Shaping a nanobody against a Methanopyri protein adenylyltransferase

A tryptophan presents its broad ring from a helix near the start of our target, a protein adenylyltransferase from Methanopyri. The site around it includes tyrosines, an arginine, a group of hydrophobic side chains and loops bearing acidic residues. All structures here are computed models, so every effect on binding is a prediction rather than a measurement.

The target sequence: MSRGDVPDWYVKYLRRRYRLFLEYVRRWRYWVRRIAEVIRERVDPRAEVIVFGSVVKGRATGGSDVDVLVVTERARELRPHEVAGIVEEELDLPEDHPFEFHLTTPEGFETRWRRFLDEYERVG

The starting nanobody: QVQLQESGGGLVQAGGSLRLSCAASGSTRSIAVAGWYRQAPGKQREFVAISNDAESHAAGSVKGRFTISRDNAKNTVYLQMNSLEPEDTAVYYCNVFLGFGSYWGQGTQVTVSA

Here is the predicted structure of the unmutated complex.
């Protein structure tokens, strides 16, 4: 792919993304364990935390995010961005971190998500 | 699941215009950066145009003829292509960053006849 004509702000954008990739995407298991601890402490001690997508399949690239599904009864009252905010504050994550938070109830997991997920990892 | 729907390609005579569209669905995240790239047979994919919320930029070979724009309410990116030349014939791909994740469209054929 030819890159010779792109503006400077895009080059800087890509460089930052590469640094975030090295810290968060390549080390995703370390970070999702920390994320799960925060969620169980601050949101719901009975929550299941599930990672899916390219990182679990071992095919993550520089464009990959880390999909985190939080299974909790509190999904009836909380929005994904609220859970993300709690995690972001507790772990001091940068605004442009690669973790994508999804939220569902145990019922929603069984009726909607389980059939969608092929490879995933529970965070214990 | 994020999906990108590209449309607007086709066959056009030299001097004509086309408008390509790339609509993102399946994410609550906004488009941070979006771009258009193209690939002619036997060549590497090349940059065409790119934008963020504040500014846009087009490759020198299409500057003045192609304009990238977006409609944030529809999570859609456009490429207006004017004064088309046979050398613009290629498969055009959109690339969007939704939050951190990067996604590519399936490609749309543009064919410019003499």
């Amino acid at each position: 792919m030819s890159r010779g004509d792109v503006p400077d702000w895009y080059v800087k954008y890509l460089r930052r993304r590469y640094r975030l990739f090295l810290e968060y995407v390549r080390r995703w298991r370390y970070w999702v364990r920390r994320i799960a601890e925060v969620i169980r402490e601050r949101v719901d001690p009975r929550a299941e935390v599930i990672v899916f997508g390219s990182v679990v399949k071992g095919r993550a690239t520089g464009g990959s995010d880390v999909d985190v599904l939080v299974v909790t009864e509190r999904a009836r009252e909380l929005r994904p961005h609220e859970v993300a905010g709690i995690v972001e504050e507790e772990l001091d994550l940068p605004e442009d971190h690669p973790f994508e938070f999804h939220l569902t109830t145990p019922e929603g997991f069984e009726t909607r998500w389980r059939r969608f997920l092929d490879e995933y990892e529970r965070v214990g | 699941q994020v999906q990108l729907q590209e449309s607007g390609g086709g066959l056009v005579q030299a001097g004509g215009s086309l408008r390509l569209s790339c609509a993102a669905s399946g994410s609550t995240r906004s488009i941070a950066v979006a771009g258009w790239y193209r690939q002619a047979p036997g060549k590497q994919r090349e940059f065409v145009a790119i934008s963020n919320d504040a500014e846009s930029h087009a490759a020198g070979s299409v500057k003045g003829r192609f304009t990238i724009s977006r409609d944030n309410a529809k999570n859609t990116v456009y490429l207006q292509m004017n004064s088309l030349e046979p050398e613009d014939t290629a498969v055009y791909y959109c690339n969007v960053f939704l939050g951190f994740g990067s996604y590519w469209g399936q490609g749309t054929q543009v064919t410019v006849s003499a």

Numbering runs sequentially along each chain and follows no antibody scheme. Each step alters the baseline, the best design so far, in the nanobody's binding loops: CDR1, CDR2 and CDR3.

Step 1 makes three replacements in CDR1: Ser27Thr, Ser30Arg and Ala32Ile. Neither serine has a steady partner, and the alanine only grazes target Tyr13. The modelled interface improves greatly, and this becomes the baseline. The nanobody shifts: its Ile32 lies against target Tyr13, Glu95 and Asp96, its Arg30 forms a salt bridge with target Glu88, and its Thr27 hydrogen-bonds to target His81 and Glu100. Added bulk and positive charge plausibly suit this aromatic and acidic surface, though the credit cannot be divided.

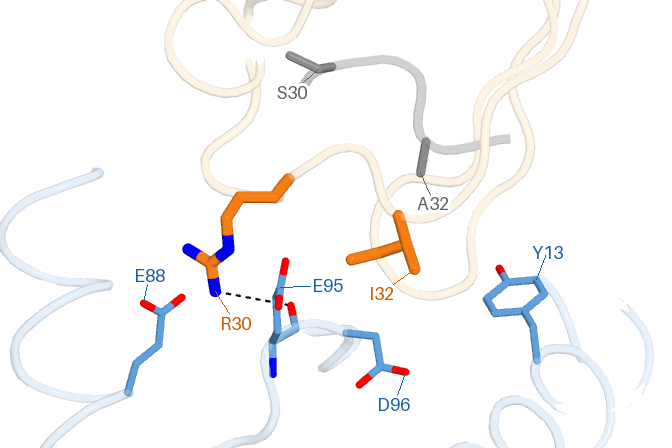
Ala32Ile and Ser30Arg, with old side chains in gray, new ones in orange, and target Tyr13, Glu88, Glu95 and Asp96 in blue. Here and below, any dashes link polar atoms that lie close in one sampled model; the description keeps to bonds found in a majority of the models.

Step 2 tries Thr28Asp, Arg29His and His57Tyr. The threonine rests on target Pro80, His81 and Ala84, the arginine pairs with target Asp65 and Glu100, and the histidine meets target Asp5 and Pro7. The variant scores far below the baseline. It has no reliable pose, but removing positive charge and adding negative charge beside target acids is a likely cost.

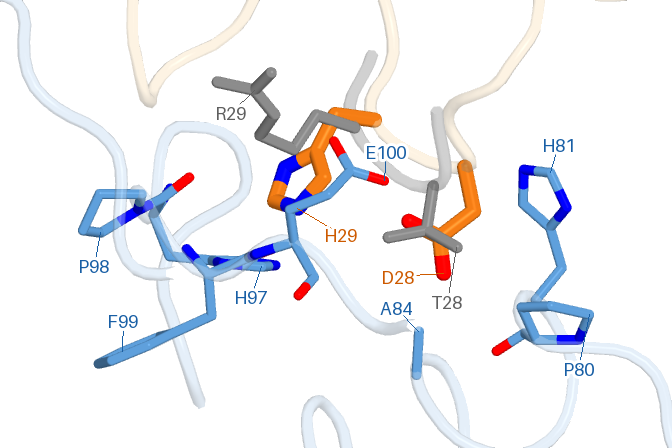
Thr28Asp and Arg29His, laid onto the earlier pose near target Pro80, His81 and Glu100.

Step 3 combines Ser51Ile, Ser56Asn and Phe100Ile. Both serines skim target Trp9, while the CDR3 phenylalanine sits in a pocket that includes target Arg17, Leu20, Phe21, Val25 and Pro98. The result is expected to be a weaker binder. Nanobody Ile100 keeps most of those partners but misses target Val25. It may fill the pocket less well than a ring, although the other replacements could contribute.

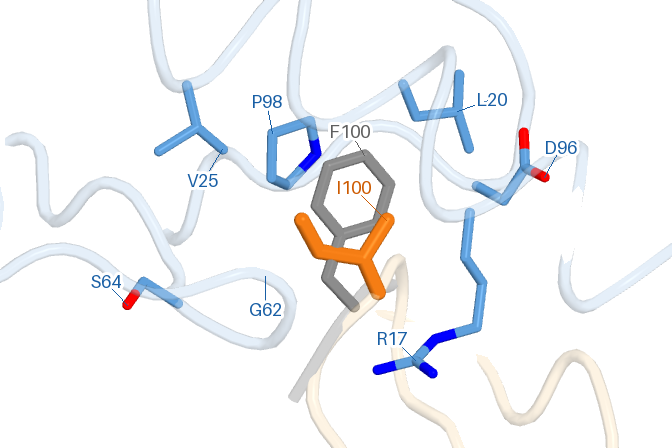
Phe100Ile among target Arg17, Leu20, Val25 and Pro98.

Step 4 introduces Thr28Arg, Glu55Asn and Gly101Leu. The threonine touches target His81 and hydrogen-bonds to target Glu100, the glutamate lies on target Trp9, and the glycine bonds backbone to backbone with target Gly63. This design scores above the baseline, and all three replacements are kept. The new arginine and asparagine stay on target His81 and Trp9 respectively, and the leucine reaches target Asp65. Nanobody Thr27 loses its hydrogen bonds, while neighbouring Arg29 gains bonds to the target backbone at Glu95, His97 and Phe99. Some of the benefit may therefore come from reseating CDR1.

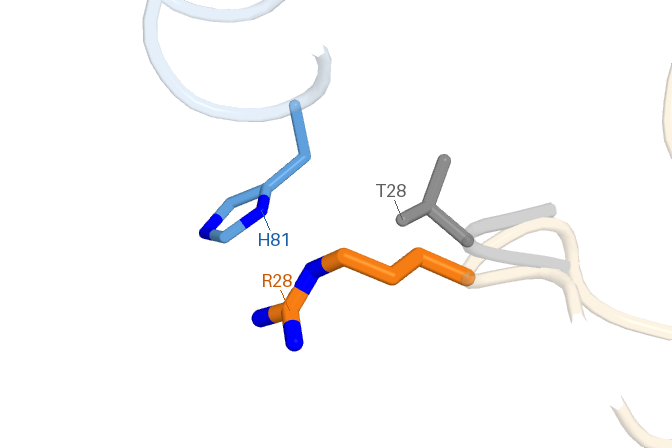
Thr28Arg beside target His81, with the old binder laid onto the new pose.

Step 5 makes Phe100Asn alone, replacing the ring that contacts target Leu20, Phe21, Val25, Ser64 and Pro98. The modelled interface deteriorates sharply. Asparagine finds a hydrogen bond to the backbone of target Ser64 but leaves target Leu20, Phe21 and Val25 behind. A polar bond apparently cannot repay the lost hydrophobic burial.

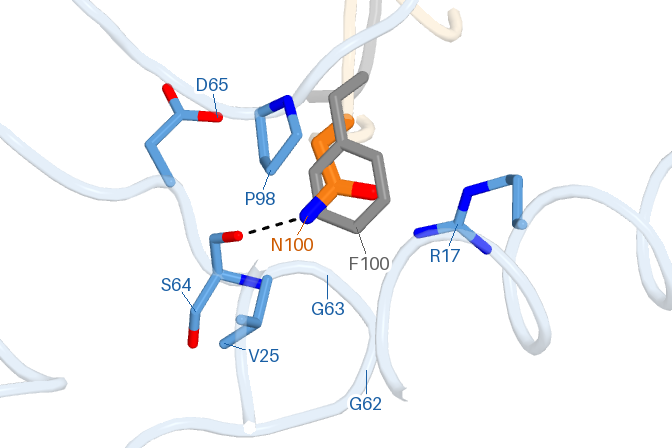
Phe100Asn with target Arg17, Val25, Ser64 and Pro98.

Step 6 changes the same ring, in the same pocket, with Phe100Trp. This is expected to be a stronger binder and becomes the baseline. Tryptophan fits against target Arg17, Leu20, Phe21, Ser64, Asp65, His97 and Pro98, and hydrogen-bonds to the target backbone at Gly63 and Ser64. The indole probably succeeds by serving both sides of the pocket, offering a broad nonpolar face to the helical side and an NH to the loop.

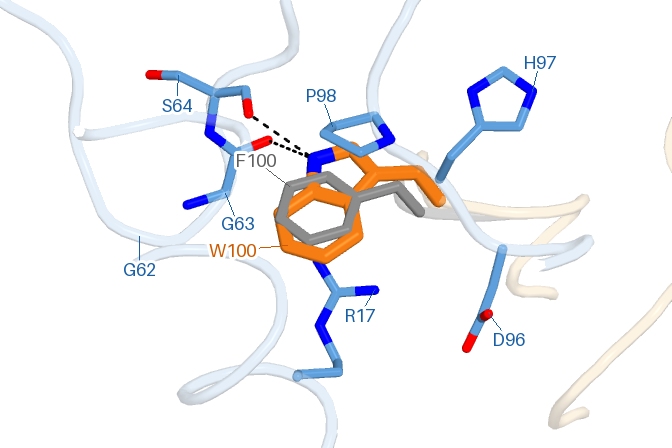
Phe100Trp with target Arg17, Gly63, Ser64, His97 and Pro98.

Step 7 tries Arg30Ser, Ser56Pro and Trp100Phe. The arginine now forms a salt bridge with target Glu95, the serine brushes target Trp9, and the tryptophan occupies the pocket. The variant scores far below the baseline. The salt bridge disappears, and phenylalanine lacks the indole's hydrogen bonds. Undoing step 6 likely explains part of the drop, and the lost charge pair may add to it.

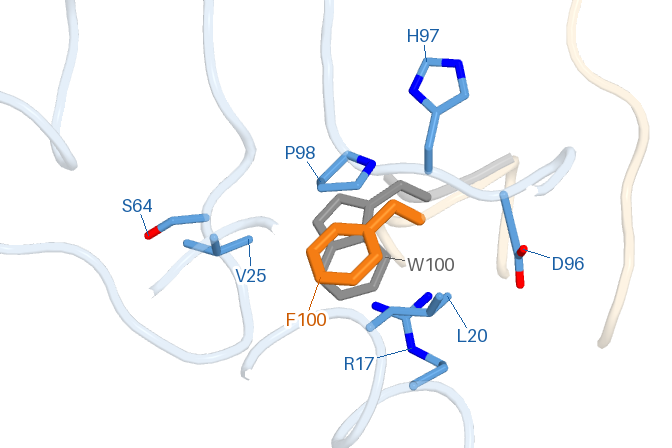
Trp100Phe among target Arg17, Leu20, Val25 and Pro98.

Step 8 tests Asn55Val, at a CDR2 position resting on target Trp9. The modelled interface deteriorates. Valine touches the same ring, and small gains and losses elsewhere give no clear explanation. Perhaps asparagine better suits the shape or water exposure of this loop.

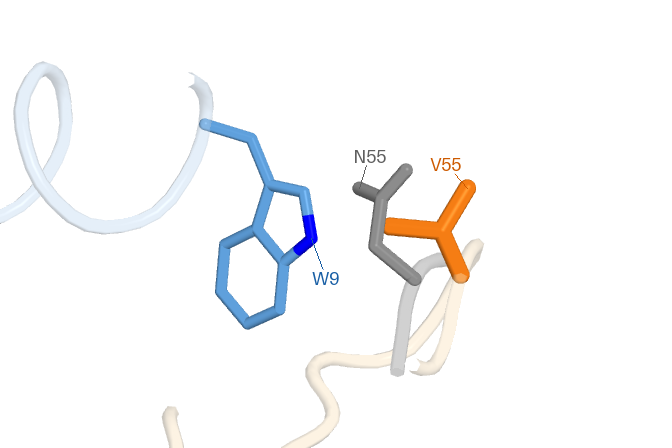
Asn55Val beside target Trp9.

Step 9 makes Phe97Ser in CDR3, where the ring leans on target Arg17. The variant scores about level with the baseline, which keeps its phenylalanine. Serine hydrogen-bonds to target Tyr13, possibly offsetting the lost packing. Aromatic residues at an interface need not be equally important.

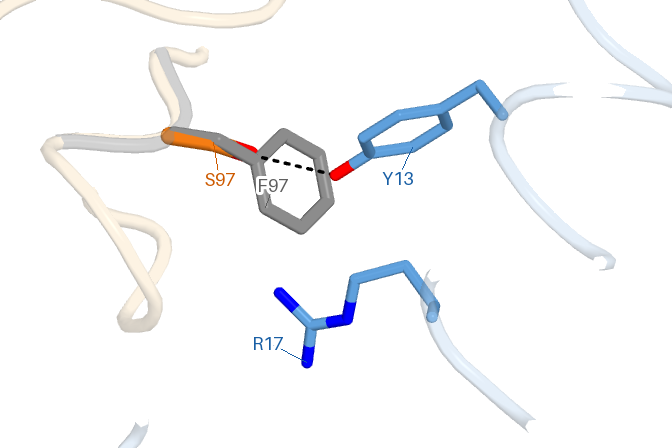
Phe97Ser with target Tyr13 and Arg17.

Step 10 brings Arg28Tyr, Ser56Gly and Gly99Tyr. The arginine hydrogen-bonds to target His81, the serine skims target Trp9, and the glycine just reaches target Glu95 and Asp96. A much weaker binder is expected. No dependable pose emerges, so the cause is uncertain, but a tyrosine may not fit where glycine sat.

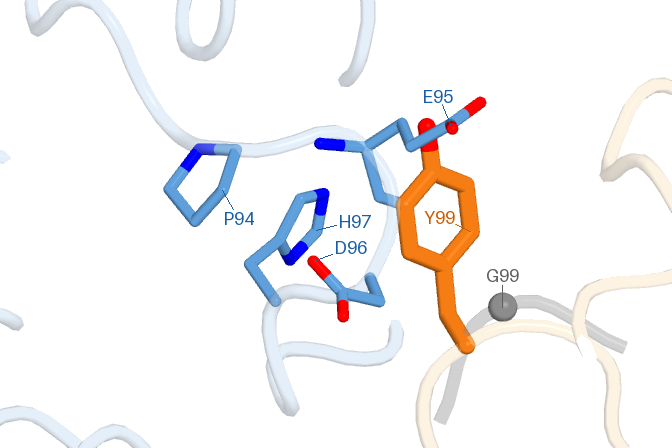
Gly99Tyr, laid onto the earlier pose near target Glu95 and Asp96.

Step 11 combines Val33Gly, Asn55Glu and His57Asn. The valine contacts target Tyr13, the asparagine contacts target Trp9, and the histidine lies on target Pro7 while bonding to the backbone of target Asp5. The design scores far below the baseline and cannot be placed with confidence. Shrinking the valine and histidine may strip away support along the target's N-terminal region.

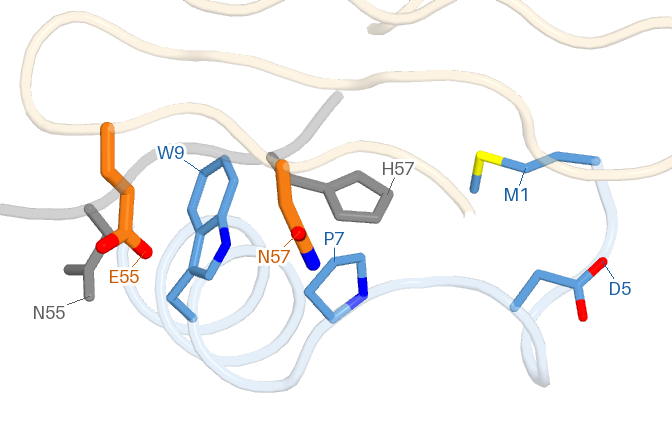
His57Asn and Asn55Glu with target Met1, Asp5, Pro7 and Trp9.

Step 12 tries Arg29Thr, Ser51Met and Gly99Met. The arginine pairs with target Glu100 and bonds to the target backbone at Glu95 and His97, whereas the serine and glycine make only glancing contact. The variant is expected to be a far weaker binder. Its placement is uncertain too. Losing the arginine's network and crowding two small positions are both plausible causes.

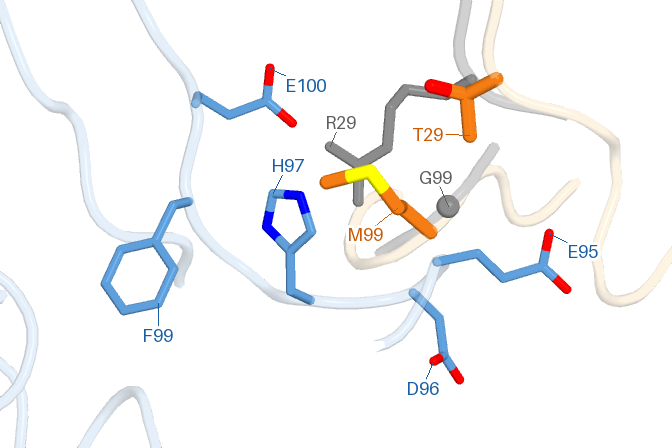
Arg29Thr and Gly99Met, laid onto the earlier pose near target Glu95, His97 and Glu100.

Step 13 makes Arg28Val, Trp100Phe and Leu101Gly. The arginine meets target His81, the tryptophan fills the pocket, and the leucine covers target Asp65 and Glu100. This scores far below the baseline, without a trustworthy pose. Each replacement shrinks a contacting side chain, so the losses may accumulate.

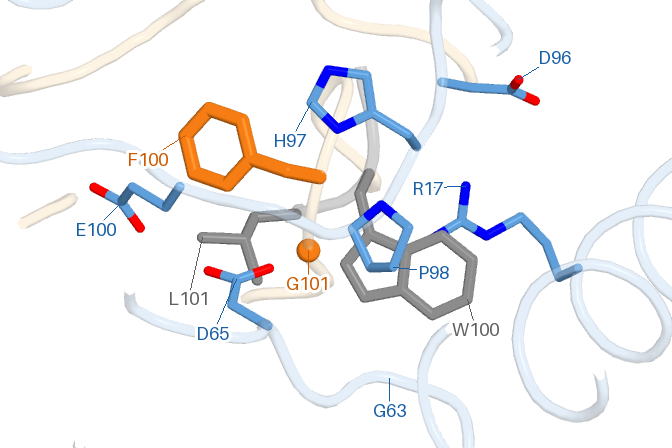
Trp100Phe and Leu101Gly with target Arg17, Asp65, Pro98 and Glu100.

Step 14 isolates Arg29Gly, at the residue linked to target Glu100 and the nearby backbone. The modelled interface deteriorates severely. Glycine makes no lasting contact, and nanobody Leu101 also parts from target Glu100. Arginine's reach, charge and hydrogen-bond donors appear to make it an anchor for this acidic stretch.

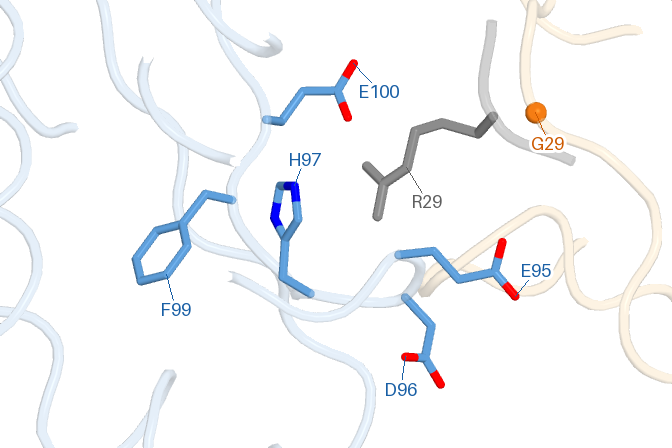
Arg29Gly with target Glu95, His97 and Glu100.

Step 15 introduces Arg30Lys, Val33Ile and His57Trp. The arginine pairs with target Glu95, the valine touches target Tyr13, and the histidine meets target Asp5 and Pro7. The variant scores below the baseline. Isoleucine and tryptophan retain the old partners, but lysine hardly reaches target Glu95. The missing salt bridge is a reasonable suspect, since keeping a charge does not guarantee keeping its geometry.

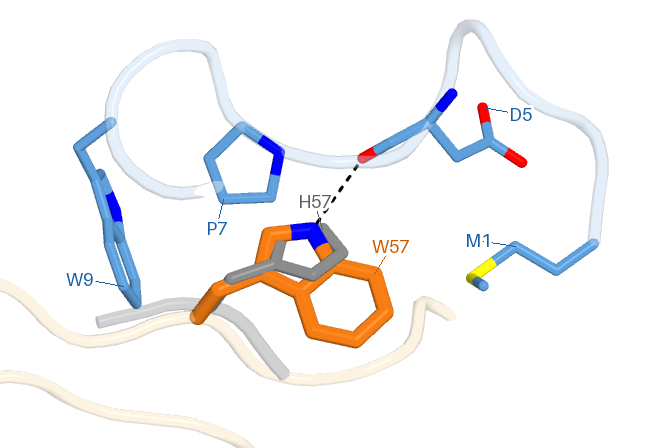
His57Trp with target Met1, Asp5, Pro7 and Trp9.

Step 16 tries Ile50Val, Phe97Ile and Leu101Gly. The isoleucine sits against target Met1, Trp9 and Tyr10, the phenylalanine against target Arg17, and the leucine against target Asp65 and Glu100. The modelled interface deteriorates greatly. Nanobody Val50 trades target Met1 for Pro7, nanobody Ile97 turns to target Tyr13, and the glycine only brushes target Gly63. The nanobody's Arg28 and Arg29 also lose hydrogen bonds, suggesting that the disturbance spreads to CDR1.

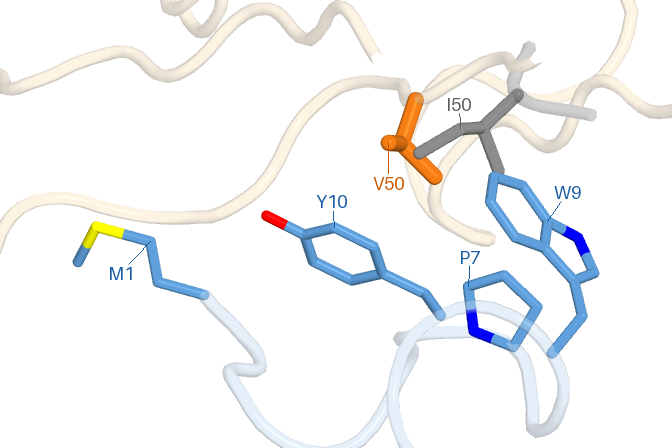
Ile50Val with target Met1, Pro7, Trp9 and Tyr10.

Step 17 combines Asn52Asp, Phe97Leu and Gly99Leu. The asparagine rests on target Trp9, the phenylalanine on target Arg17, and the glycine grazes target Glu95 and Asp96. This is expected to be a much weaker binder. The pose moves, the new aspartate nearly leaves target Trp9, and nanobody Arg28 loses target His81. Bulk at nanobody position 99 may force the shift, though it is not tested alone.

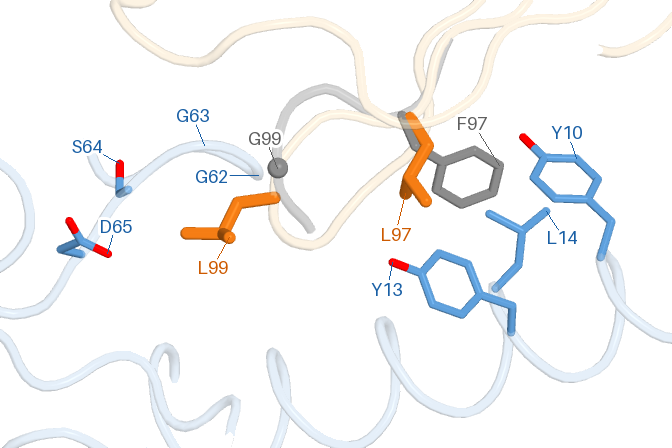
Gly99Leu and Phe97Leu near target Tyr13, Gly63 and Asp65, with the old binder laid onto the new pose.

Step 18 makes Ser51Asp, at a residue in only marginal contact with target Trp9. It scores far below the baseline. Aspartate is just as marginal, while nanobody Arg28 and Arg30 loosen their hold on target His81 and Glu95. The local contacts do not explain so large an effect; a charge here may unsettle the nanobody's own structure.

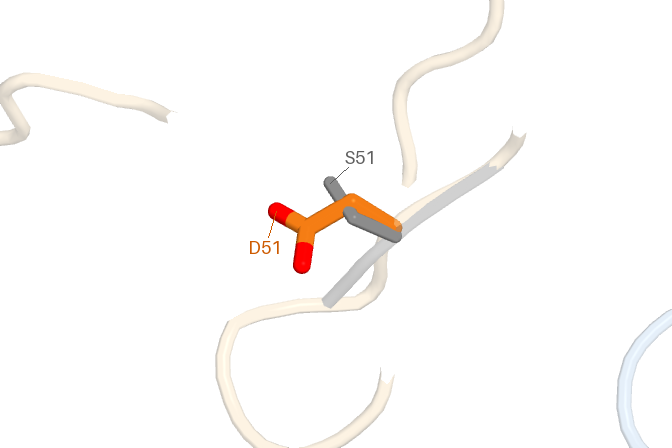
Ser51Asp, with the old binder laid onto the new pose and no target residue close enough to draw.

Step 19 tries Val33Phe, Asn52Leu and Trp100Met. The old residues touch target Tyr13, target Trp9 and the pocket, respectively. The modelled interface deteriorates steeply. Phenylalanine adds contact with target Tyr10 and leucine with target Tyr13, but methionine's packing is limited to target Leu20 and Pro98, without the indole's hydrogen bonds. A poorly filled pocket probably outweighs the additions.

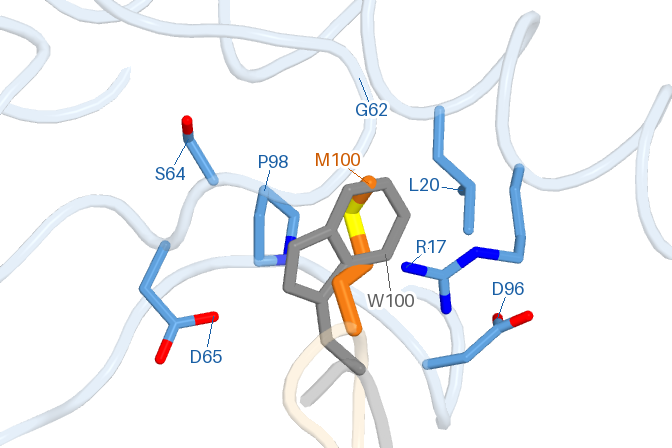
Trp100Met with target Arg17, Leu20, Ser64 and Pro98.

The best design overall is the one from step 6. It carries Ser27Thr, Thr28Arg, Ser30Arg, Ala32Ile, Glu55Asn, Phe100Trp and Gly101Leu, has a confidently modelled interface, and is expected to be a far stronger binder than the starting nanobody.

Its sequence: QVQLQESGGGLVQAGGSLRLSCAASGTRRRIIVAGWYRQAPGKQREFVAISNDANSHAAGSVKGRFTISRDNAKNTVYLQMNSLEPEDTAVYYCNVFLGWLSYWGQGTQVTVSA

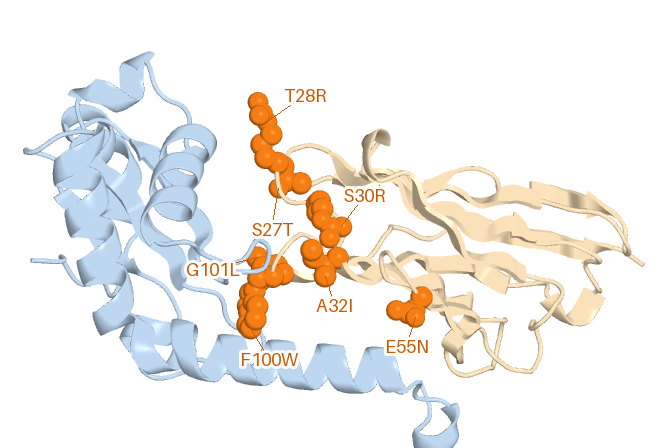
The whole final complex, with the target in pale blue, the binder in pale orange and side chains that differ from the start as orange spheres.

The predictions favor two anchors on the nanobody, each supported by single replacements. Position 100 does best with tryptophan, which combines hydrophobic packing by target Leu20, Phe21 and Pro98 with hydrogen bonding to the adjoining loop. Position 29 favors arginine, facing target Glu100 and the nearby backbone.

Around these anchors, the models favor nanobody Arg28 by target His81, Arg30 by target Glu95, Ile32 and Val33 on target Tyr13, and Leu101 over target Asp65, although this evidence comes from grouped replacements. In CDR2, nanobody Ile50, Asn52, Asn55 and His57 cover the region around target Trp9, with asparagine preferred to valine at position 55. Nanobody position 97 accepts serine about as well as phenylalanine.

The predictions argue against smaller side chains at nanobody position 100, removal of the CDR1 arginines, aspartate at position 51 and, less certainly, bulk in place of Gly99.